The starting design was a 65-residue minibinder of three helices, modelled against a phosphoribosyltransferase.

Target sequence: MSDDKVDRVAEIRRALAVSAGGYLRNPIREQSATCRTCTTPVNGYDRCYPCNQLHTTFGIADLVVPLTYGIEGEQSHFLVRHYKDDQDAAVRQRLTVVMNRLLFLGIVMHEPCIERKIGQPVDRRLAVPSLSGRSGVHPFIEMTTNMHATGPSPLLVPAPGASSARIVSASQFNLAPETDLTGEHVLILDDTWTRGSRTQSAALALRRYGAKYVSVMVVSRYLKPSYDENAKFIKERLRRDYDPYICPVTGGDCP

Starting binder: MSKAFKEWLKKSPPKIRYIVFLLDMIKIAKSMLKKAIKSGDKEDIKEFRDEIKVYKKELKKVIAS

Structure prediction before any mutation:
């Protein structure tokens, strides 16, 4: 890593800790306490029910790496809810800076961690497009393009007839132009993981084009306190300020 | 799902695996819809109803094929 990137990473870690560390929360990766796939709390299980069903029937993305939790009713969720469409442009810009810093740190420092876990270098990164019919360029796509995190071609696009419902289907997305991904390790980038349906649909679509490995980096893993035992987990485990030195791939030291 | 069923499923034709997947996803969505109704979350209610509708439509198509 170049000296300029080392200095920029150090600056970004400081900025995240100072400006957003009070509300960002490191995902926890702990057997029997958090889902092995998406890091949502579980009570003694290896995976949450939705991820387990995908794992046992179709397979899922080979590795999923949330960068922070997004807790409903807290600033961590406000970040991902409002960076793209808050009425106040200054609010949108401030929140986009935090999103950008999280993703930059994730890619620069932790893509190598993903590569070590999978055993193959990432060959390309692709952002997941919206299925909601939003007009104009989606702010997350704009951010990944401006960071040079993704290339200009190929792109994931909604397939003709794609549903805005939160379903998991290989038919939700196509590559434009159609591209043979045989043998590749593809890293998918996305802003939010609720139950992961859109992102897992993208992963399945990429396997249809021949991808050997599909990894996911998602900025925020949504937590709803009223579901399951989430309120207890949030109270007991998510009250420490964000630590920008914790690896999101392992929940501890880089592998 | 038992270890024996998982192993049987892996050996099953792709159509059967897809049917089991669709049934499982409908079951999950119905469970989540129940939780959303109890919490009064109108957005989640709509989303899980839409999800169930799409999976049921696909299931009918697969069975008929």
């Amino acid at each position: 890593m170049s000296d300029d990137k080392v200095d920029r990473v150090a600056e970004i870690r400081r900025a995240l800790a100072v400006s957003a560390g009070g509300y960002l929360r490191n995902p926890i990766r702990e057997q029997s306490a958090t889902c092995r796939t998406c890091t949502t709390p579980v009570n003694g299980y290896d995976r949450c029910y939705p991820c387990n069903q995908l794992h046992t029937t179709f397979g899922i993305a080979d590795l999923v790496v949330p960068l922070t939790y997004g807790i409903e009713g807290e600033q961590s969720h406000f970040l991902v809810r409002h960076y793209k469409d808050d009425q106040d442009a200054a609010v949108r810009q401030r929140l986009t800076v935090v999103m950008n810093r999280l993703l930059f740190l994730g890619i620069v420092m932790h893509e190598p961690c993903i590569e070590r876990k999978i055993g193959q270098p990432v060959d390309r990164r692709l952002a997941v497009p919206s299925l909601s019919g939003r007009s104009g360029v989606h702010p997350f796509i704009e951010m990944t393009t401006n960071m040079h995190a993704t290339g200009p071609s190929p792109l994931l696009v909604p397939a003709p007839g794609a549903s805005s419902a939160r379903i998991v289907s290989a038919s939700q997305f196509n590559l434009a132009p159609e591209t043979d991904l045989t043998g590749e390790h593809v890293l998918i980038l996305d802003d939010t993981w609720t139950r992961g349906s859109r992102t897992q649909s993208a992963a399945l679509a990429l396997r249809r084009y021949g991808a050997k490995y599909v990894s996911v980096m998602v900025v925020s893993r949504y937590l709803k306190p009223s579901y399951d035992e989430n309120a207890k987990f949030i109270k007991e485990r998510l009250r420490r300020d964000y630590d920008p030195y914790i690896c999101p791939v392992t929940g501890g030291d880089c592998p | 799902m038992s270890k024996a069923f998982k192993e049987w499923l892996k050996k099953s034709p792709p159509k059967i695996r897809y049917i089991v997947f669709l049934l499982d996803m409908i079951k999950i969505a119905k469970s989540m819809l129940k939780k959303a109704i109890k919490s009064g979350d109108k957005e989640d209610i709509k989303e899980f109803r839409d999800e169930i509708k799409v999976y049921k439509k696909e299931l009918k198509k697969v069975i008929a094929s």

The binder sat mainly on its second and third helices. Its Phe21 lay against target Leu54, Thr57, Phe58 and Val168, and its Ile28 against target Tyr49, Pro50 and Gln53. Binder Asp41, Asp44, Glu47 and Glu51 faced basic target loops bearing Lys224, Arg166 and Arg195, while binder Tyr55 reached target Ile167 and Val168. All structures and binding effects described here, however plausible, were computed rather than measured.

Each mutant carried one or more replacements in the binder and was compared with the incumbent, the best design up to that point, from which it was made.

## Met25Arg

Binder Met25, in marginal contact with target Leu54 and Val168, was replaced by arginine. The mutant was far inferior by the score and was discarded. It could not be placed reliably on the target. Probably a charged group was hard to accommodate beside these nonpolar side chains, where it would have to shed water.

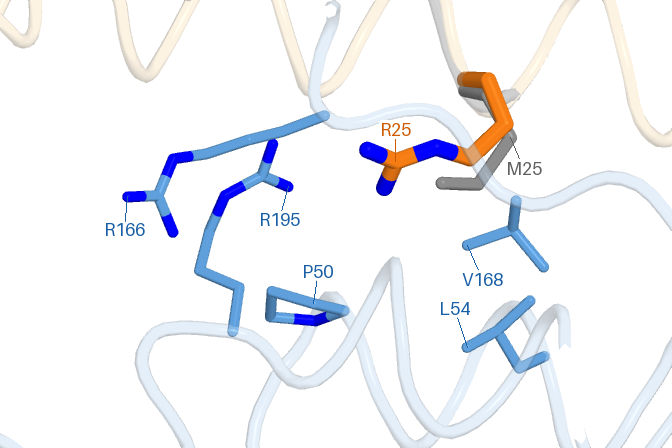
Met25Arg laid onto the incumbent's pose near target Leu54, Val168 and Arg195, with the old side chain gray, the new one orange and target residues blue. Each close-up shows one of several predicted models, with close polar atoms joined by dashes; the description keeps to bonds found in a majority of the models.

## Ala36Ile and Glu43Asp

Binder Ala36, which grazed target Tyr227, became isoleucine, and Glu43, which grazed target Arg81, became aspartate. By the score this pair was inferior. No dependable pose emerged, so crowding by the larger isoleucine remained a conjecture, and neither replacement could be singled out.

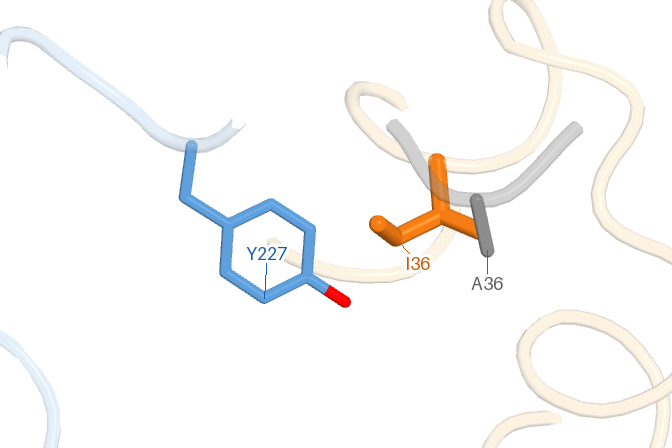
Ala36Ile beside target Tyr227.

## Ile28Trp

Tryptophan replaced binder Ile28, which rested on target Tyr49, Pro50 and Gln53. The score was essentially unchanged, and the starting design stayed. In a shifted pose, the indole lay against target Tyr49, Pro50 and Arg195. Binder Arg17 gained a hydrogen bond to the backbone of target Thr57, while binder Tyr55 lost its bond to the backbone of target Val168. Gains and losses apparently cancelled.

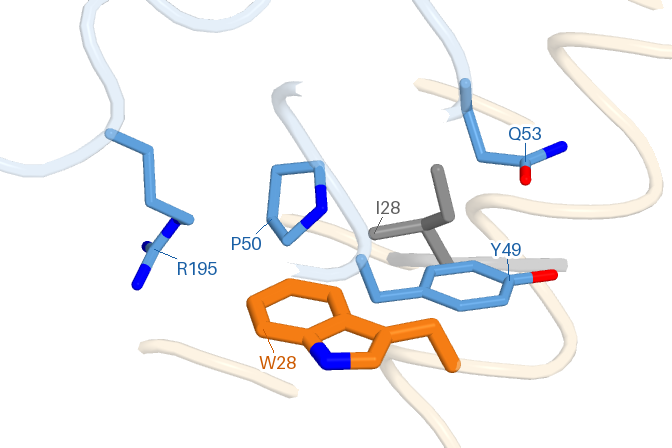
Ile28Trp among target Tyr49, Pro50, Gln53 and Arg195.

## Ser31His

Binder Ser31, which had no steady contact with the target, became histidine. This mutant proved far superior by the score and became the incumbent. The imidazole settled against target Tyr49, and binder Asp41 gained contact with target Tyr227. The ring probably spanned a gap that serine was too short to cross, giving the aromatic tyrosine a partner.

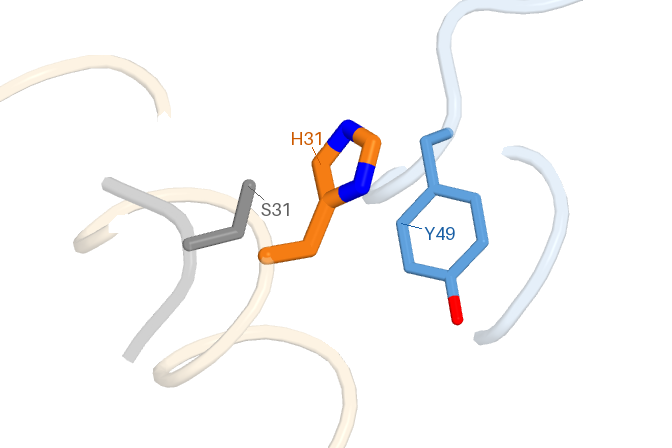
Ser31His beside target Tyr49.

## Lys6His and Glu51Tyr

Histidine replaced binder Lys6, which touched target Thr56. Tyrosine replaced binder Glu51, which lay along target Arg166 and Ile167 and formed a salt bridge with Arg195. The result was far inferior by the score, with no trustworthy pose. A bulky neutral ring may have fitted poorly between the arginines, although the replacement at position 6 could also have contributed.

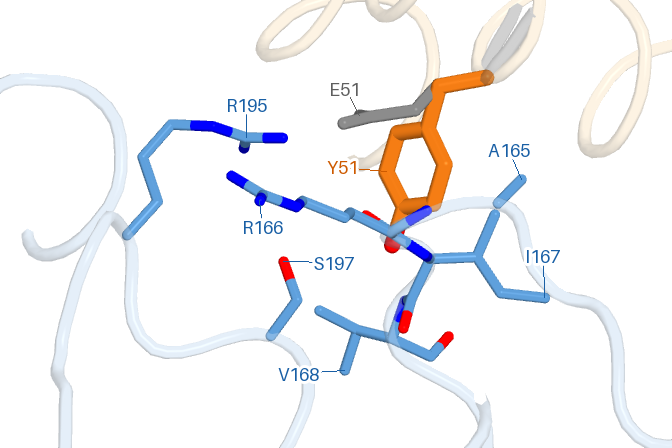
Glu51Tyr laid onto the incumbent's pose near target Arg166, Ile167 and Arg195.

## Lys27Ala and Asp44Leu

Binder Lys27, just within reach of target Tyr49 and Gln53, became alanine. Binder Asp44, salt-bridged to target Lys224 and hydrogen-bonded to Tyr227, became leucine. The score marked the mutant as far inferior. Leucine only brushed target Arg195 and Tyr227, the pose shifted, and binder Ser39 and Asp41 lost their packing against that tyrosine. Loss of the carboxylate's polar bonds seemed the likelier cause, though it was not tested alone.

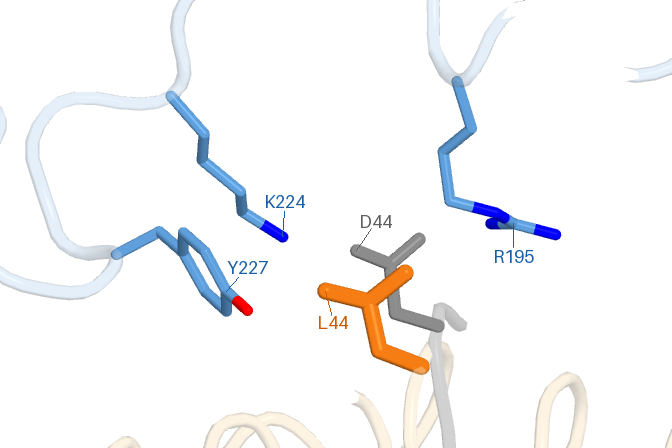
Asp44Leu with target Arg195, Lys224 and Tyr227.

## Asp44Ala and Glu51Asp

Alanine replaced binder Asp44, the partner of target Lys224 and Tyr227, while aspartate replaced binder Glu51, the partner of target Arg166, Ile167 and Arg195. This mutant was inferior by a wide margin of score, and its placement was uncertain. Removing one carboxylate and drawing another back by a methylene group may have weakened two charge pairs at once.

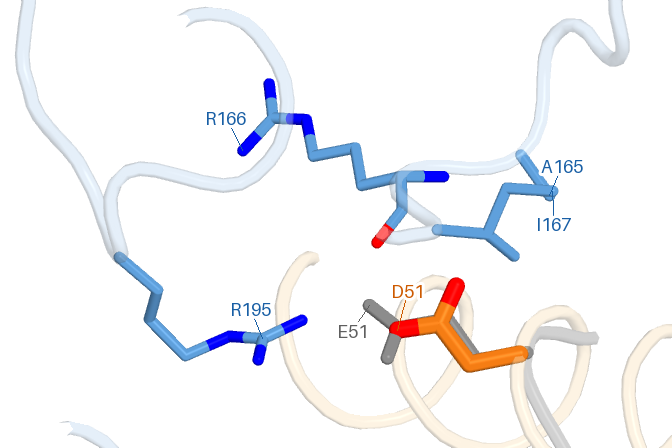
Glu51Asp laid onto the incumbent's pose near target Arg166, Ile167 and Arg195.

## Asp24Asn and Glu47Trp

Binder Asp24, lightly touching target Gln53, became asparagine, and binder Glu47, salt-bridged to target Arg166, became tryptophan. The mutant was about level by the score and was not kept. Asparagine hydrogen-bonded to target Gln53 and met Phe58, while tryptophan lay against target Arg166 and Arg195. The salt bridge to Arg195 passed from binder Glu51 to binder Asp44. Aromatic rings pair well with arginine, so the new contacts may have offset the lost charge pairing.

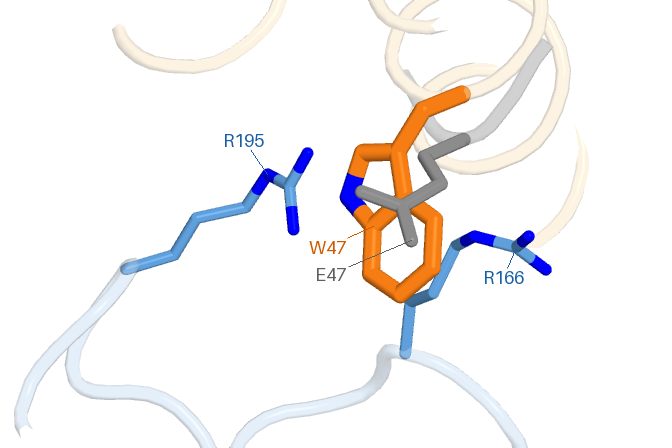
Glu47Trp with target Arg166 and Arg195.

## Phe21Asn

Asparagine took the place of binder Phe21, then resting on target Thr57 and Val168. The score ranked the mutant inferior. The amide found a hydrogen bond to the backbone of target Val168, and several other contacts rearranged. A new polar bond apparently did not repay the loss of a large ring on this mostly nonpolar surface.

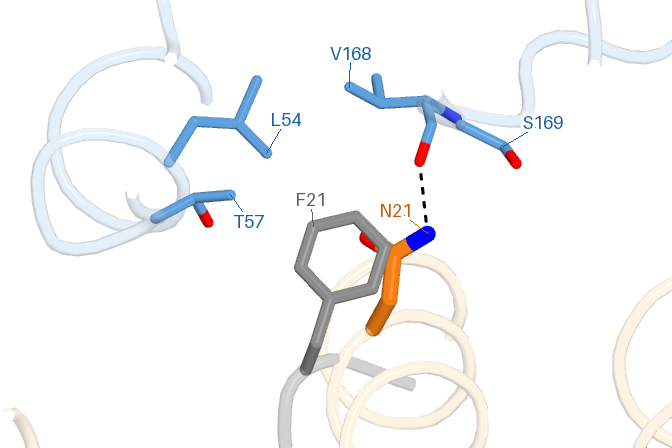
Phe21Asn among target Leu54, Thr57, Val168 and Ser169.

## Lys27Trp and Lys35Tyr

Binder Lys27, at the fringe of target Tyr49 and Gln53, became tryptophan. Binder Lys35, which lay along target Tyr227 and formed a salt bridge with Asp228, became tyrosine. The pair was far inferior by the score. Tryptophan did pack against target Tyr49, and tyrosine hydrogen-bonded to Asp228, but the salt bridge was gone and binder Ser39 and Asp41 came away from target Tyr227. These losses may have outweighed the added aromatic contact.

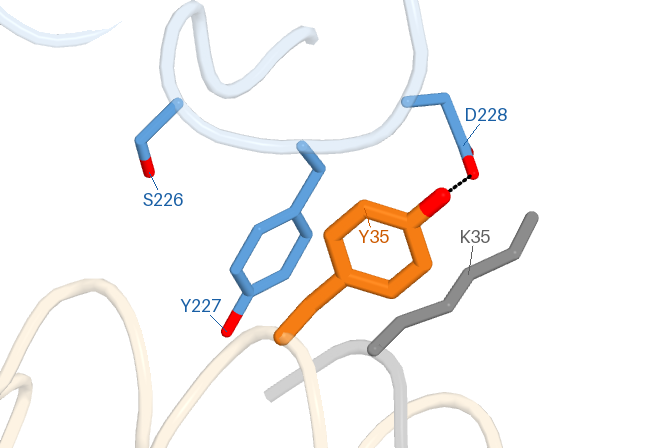
Lys35Tyr with target Ser226, Tyr227 and Asp228.

## Asp41Ala and Asp44Asn

Binder Asp41 and Asp44 became alanine and asparagine, respectively. Both had paired with target Lys224 and contacted Tyr227, and Asp41 also sat near the like charge of target Glu72. By the score the mutant was far inferior, and it had no reliable pose. Any relief of repulsion was presumably small beside the cost of depriving the lysine of both acidic partners.

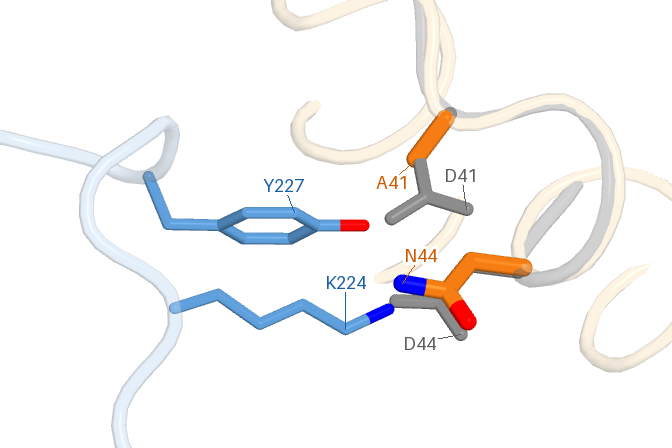
Asp44Asn and Asp41Ala laid onto the incumbent's pose near target Lys224 and Tyr227.

## Met32Ile

Isoleucine replaced binder Met32, which lay against target Pro50 and Arg195. The mutant came out far inferior by the score. Isoleucine kept both partners, and only the packing of binder Asp41 on target Tyr227 disappeared, so the contacts did not explain so large an effect. Branching near the backbone may have fitted less well than the flexible methionine chain.

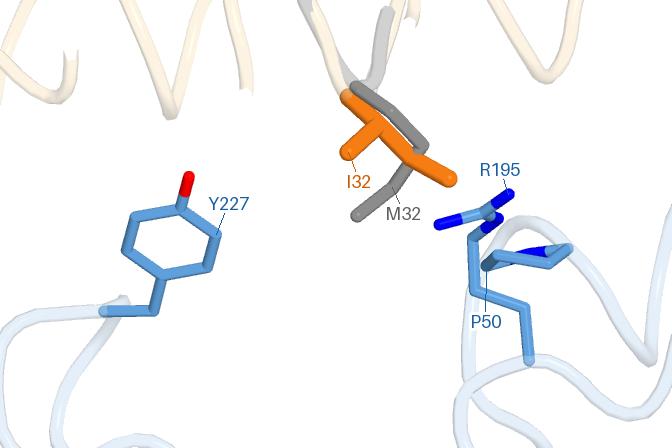
Met32Ile with target Pro50, Arg195 and Tyr227.

## Ser39Val

Binder Ser39, touching target Ser226 and Tyr227 from the end of the second helix, became valine. The mutant was superior by the score, and Val39 was carried forward with His31. Its partners were unchanged, but two methyl groups plausibly suited the tyrosine ring better than a hydroxyl had.

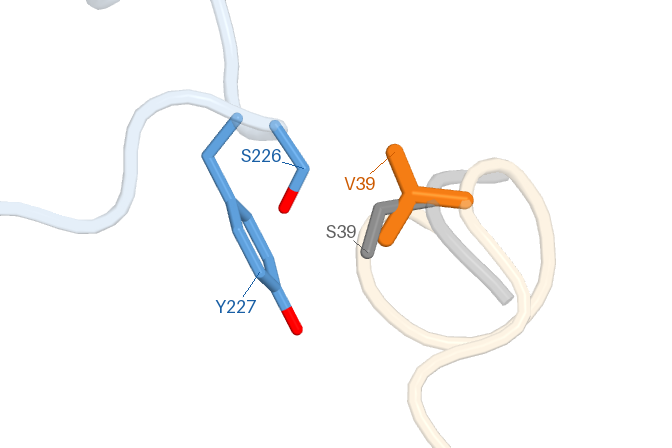
Ser39Val beside target Ser226 and Tyr227.

## Asp24Phe and Glu47Asp

Phenylalanine replaced binder Asp24, which by then had no steady target contact, and aspartate replaced binder Glu47, which packed and paired with target Arg166. Superior by the score, this mutant became the incumbent. The new ring lay against target Gln53 and Phe58, and the shorter acid kept the salt bridge. Binder Met1 and Val20 also reached target Phe58, and binder Lys27 hydrogen-bonded to target Gln53, while binder Lys6 left target Thr56. Fuller nonpolar cover of Phe58 was a likely benefit, though the two replacements were not separated.

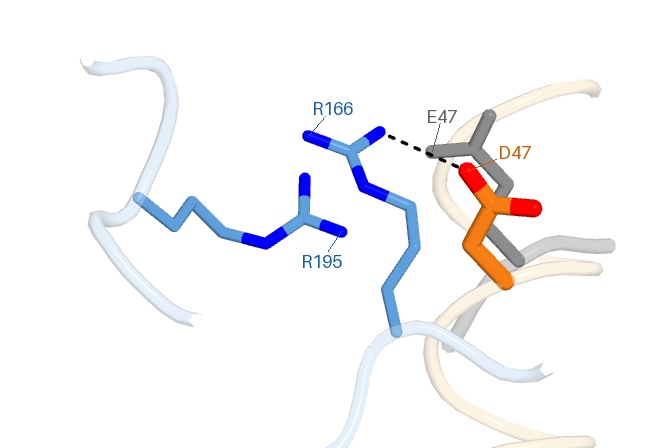
Glu47Asp with target Arg166 and Arg195.

## Tyr55Ala

Binder Tyr55, which rested on target Ile167 and hydrogen-bonded to the backbone of Val168, became alanine. The score placed this mutant as far inferior. Alanine made no steady target contact, and binder Met1 and Val20 withdrew from target Phe58. A methyl group was probably too small to hold the third helix against the target loop.

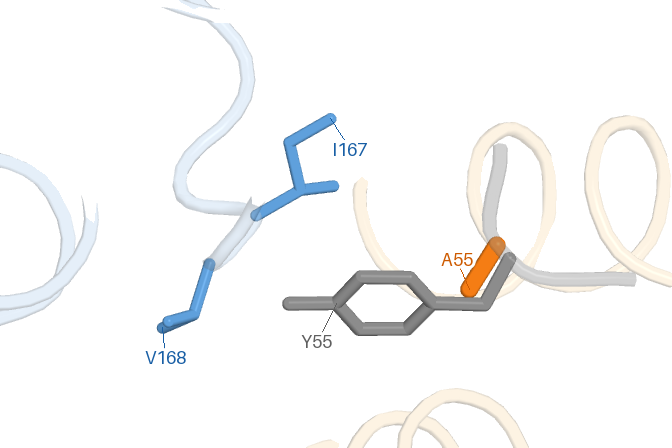
Tyr55Ala beside target Ile167 and Val168.

## His31Val and Phe48Tyr

Valine replaced binder His31, on target Tyr49, and tyrosine replaced binder Phe48, on target Arg195. The two designs were comparable by the score, so the incumbent stayed. Each new side chain kept its predecessor's partner. Binder Ile28 gained contact with target Tyr49, and binder Phe24 lost target Gln53. This suggested that position 31 needed packing more than imidazole chemistry, unless the two replacements compensated for each other.

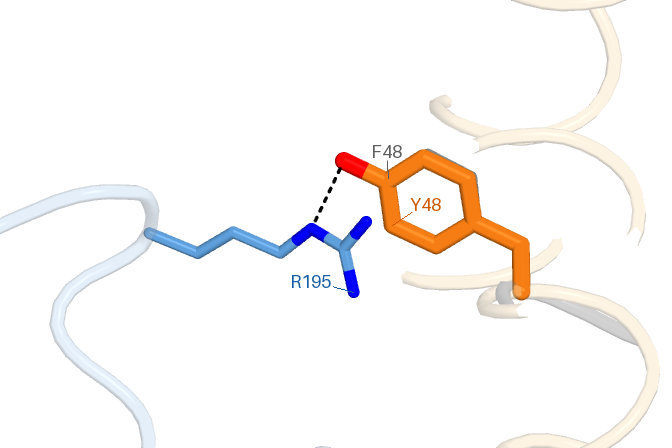
Phe48Tyr beside target Arg195.

## Lys27Glu and Tyr55Leu

Binder Lys27, hydrogen-bonded to target Gln53, became glutamate, and binder Tyr55, engaged with target Ile167 and Val168, became leucine. The combination was far inferior by the score. Glutamate merely skimmed target Tyr49, and leucine kept the contact with Ile167 but could not bond to the backbone. Each position gave up a hydrogen bond, and either or both may have been responsible.

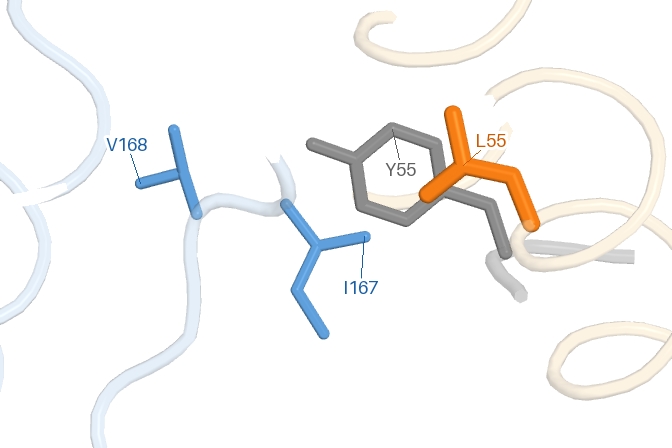
Tyr55Leu beside target Ile167 and Val168.

## Tyr55Val

Valine alone replaced binder Tyr55, the partner of target Ile167 and the Val168 backbone. The mutant was inferior by the score. Valine scarcely reached Ile167, although binder Phe21 gained contact with target Leu54. The penalty was milder than with alanine, consistent with a side chain that retained a little of tyrosine's bulk.

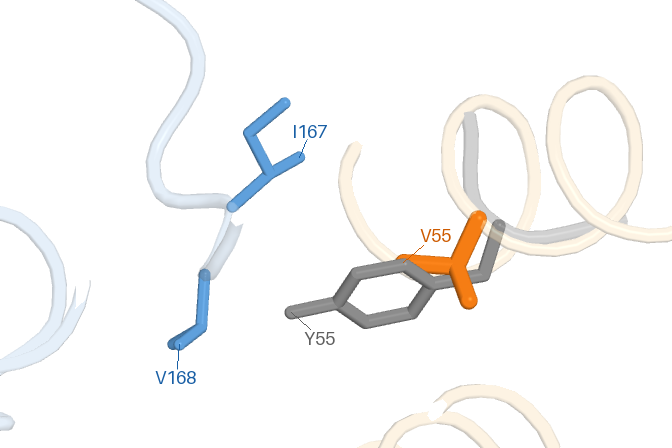
Tyr55Val beside target Ile167 and Val168.

## The best design and the target's preferences

The best design carried Ser31His, Ser39Val, Asp24Phe and Glu47Asp. It was far superior to the start by the score, and its interface was predicted with confidence.

Final binder: MSKAFKEWLKKSPPKIRYIVFLLFMIKIAKHMLKKAIKVGDKEDIKDFRDEIKVYKKELKKVIAS

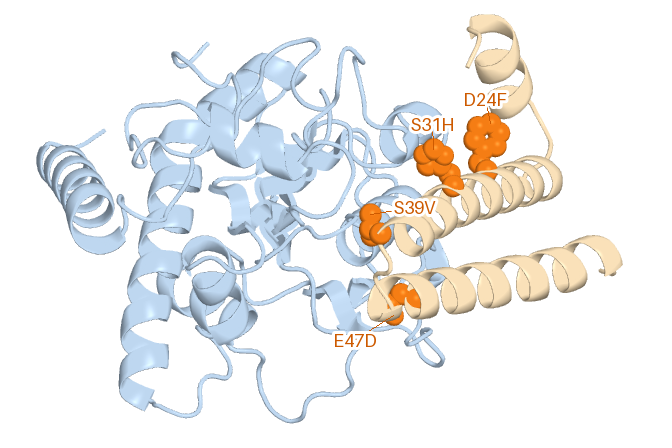
The whole final complex, with the target pale blue, the binder pale orange and side chains that differ from the start as orange spheres.

The predictions favored a largely nonpolar face along the binder's second helix. Phe21, Phe24, Met25 and Ile28 covered the target patch around Gln53, Leu54, Phe58 and Val168. Binder position 31 did best with a side chain able to pack on target Tyr49, position 32 with methionine against target Pro50, and position 39 with valine against target Tyr227.

Beside that face, they favored complementary charge: binder Asp41 and Asp44 for target Lys224, binder Lys35 for target Asp228, and acids at binder positions 47 and 51 near the target's arginines. This evidence came from paired replacements, one of which tolerated tryptophan at 47. At binder position 55, tyrosine was preferred against target Ile167 and Val168, probably for its size as well as its hydrogen bond, since Ile28Trp lost that bond at no net cost.

The predictions disfavored arginine at binder position 25, a small polar residue at 21, isoleucine at 32, smaller side chains at 55, and every combination that removed the acid at 44.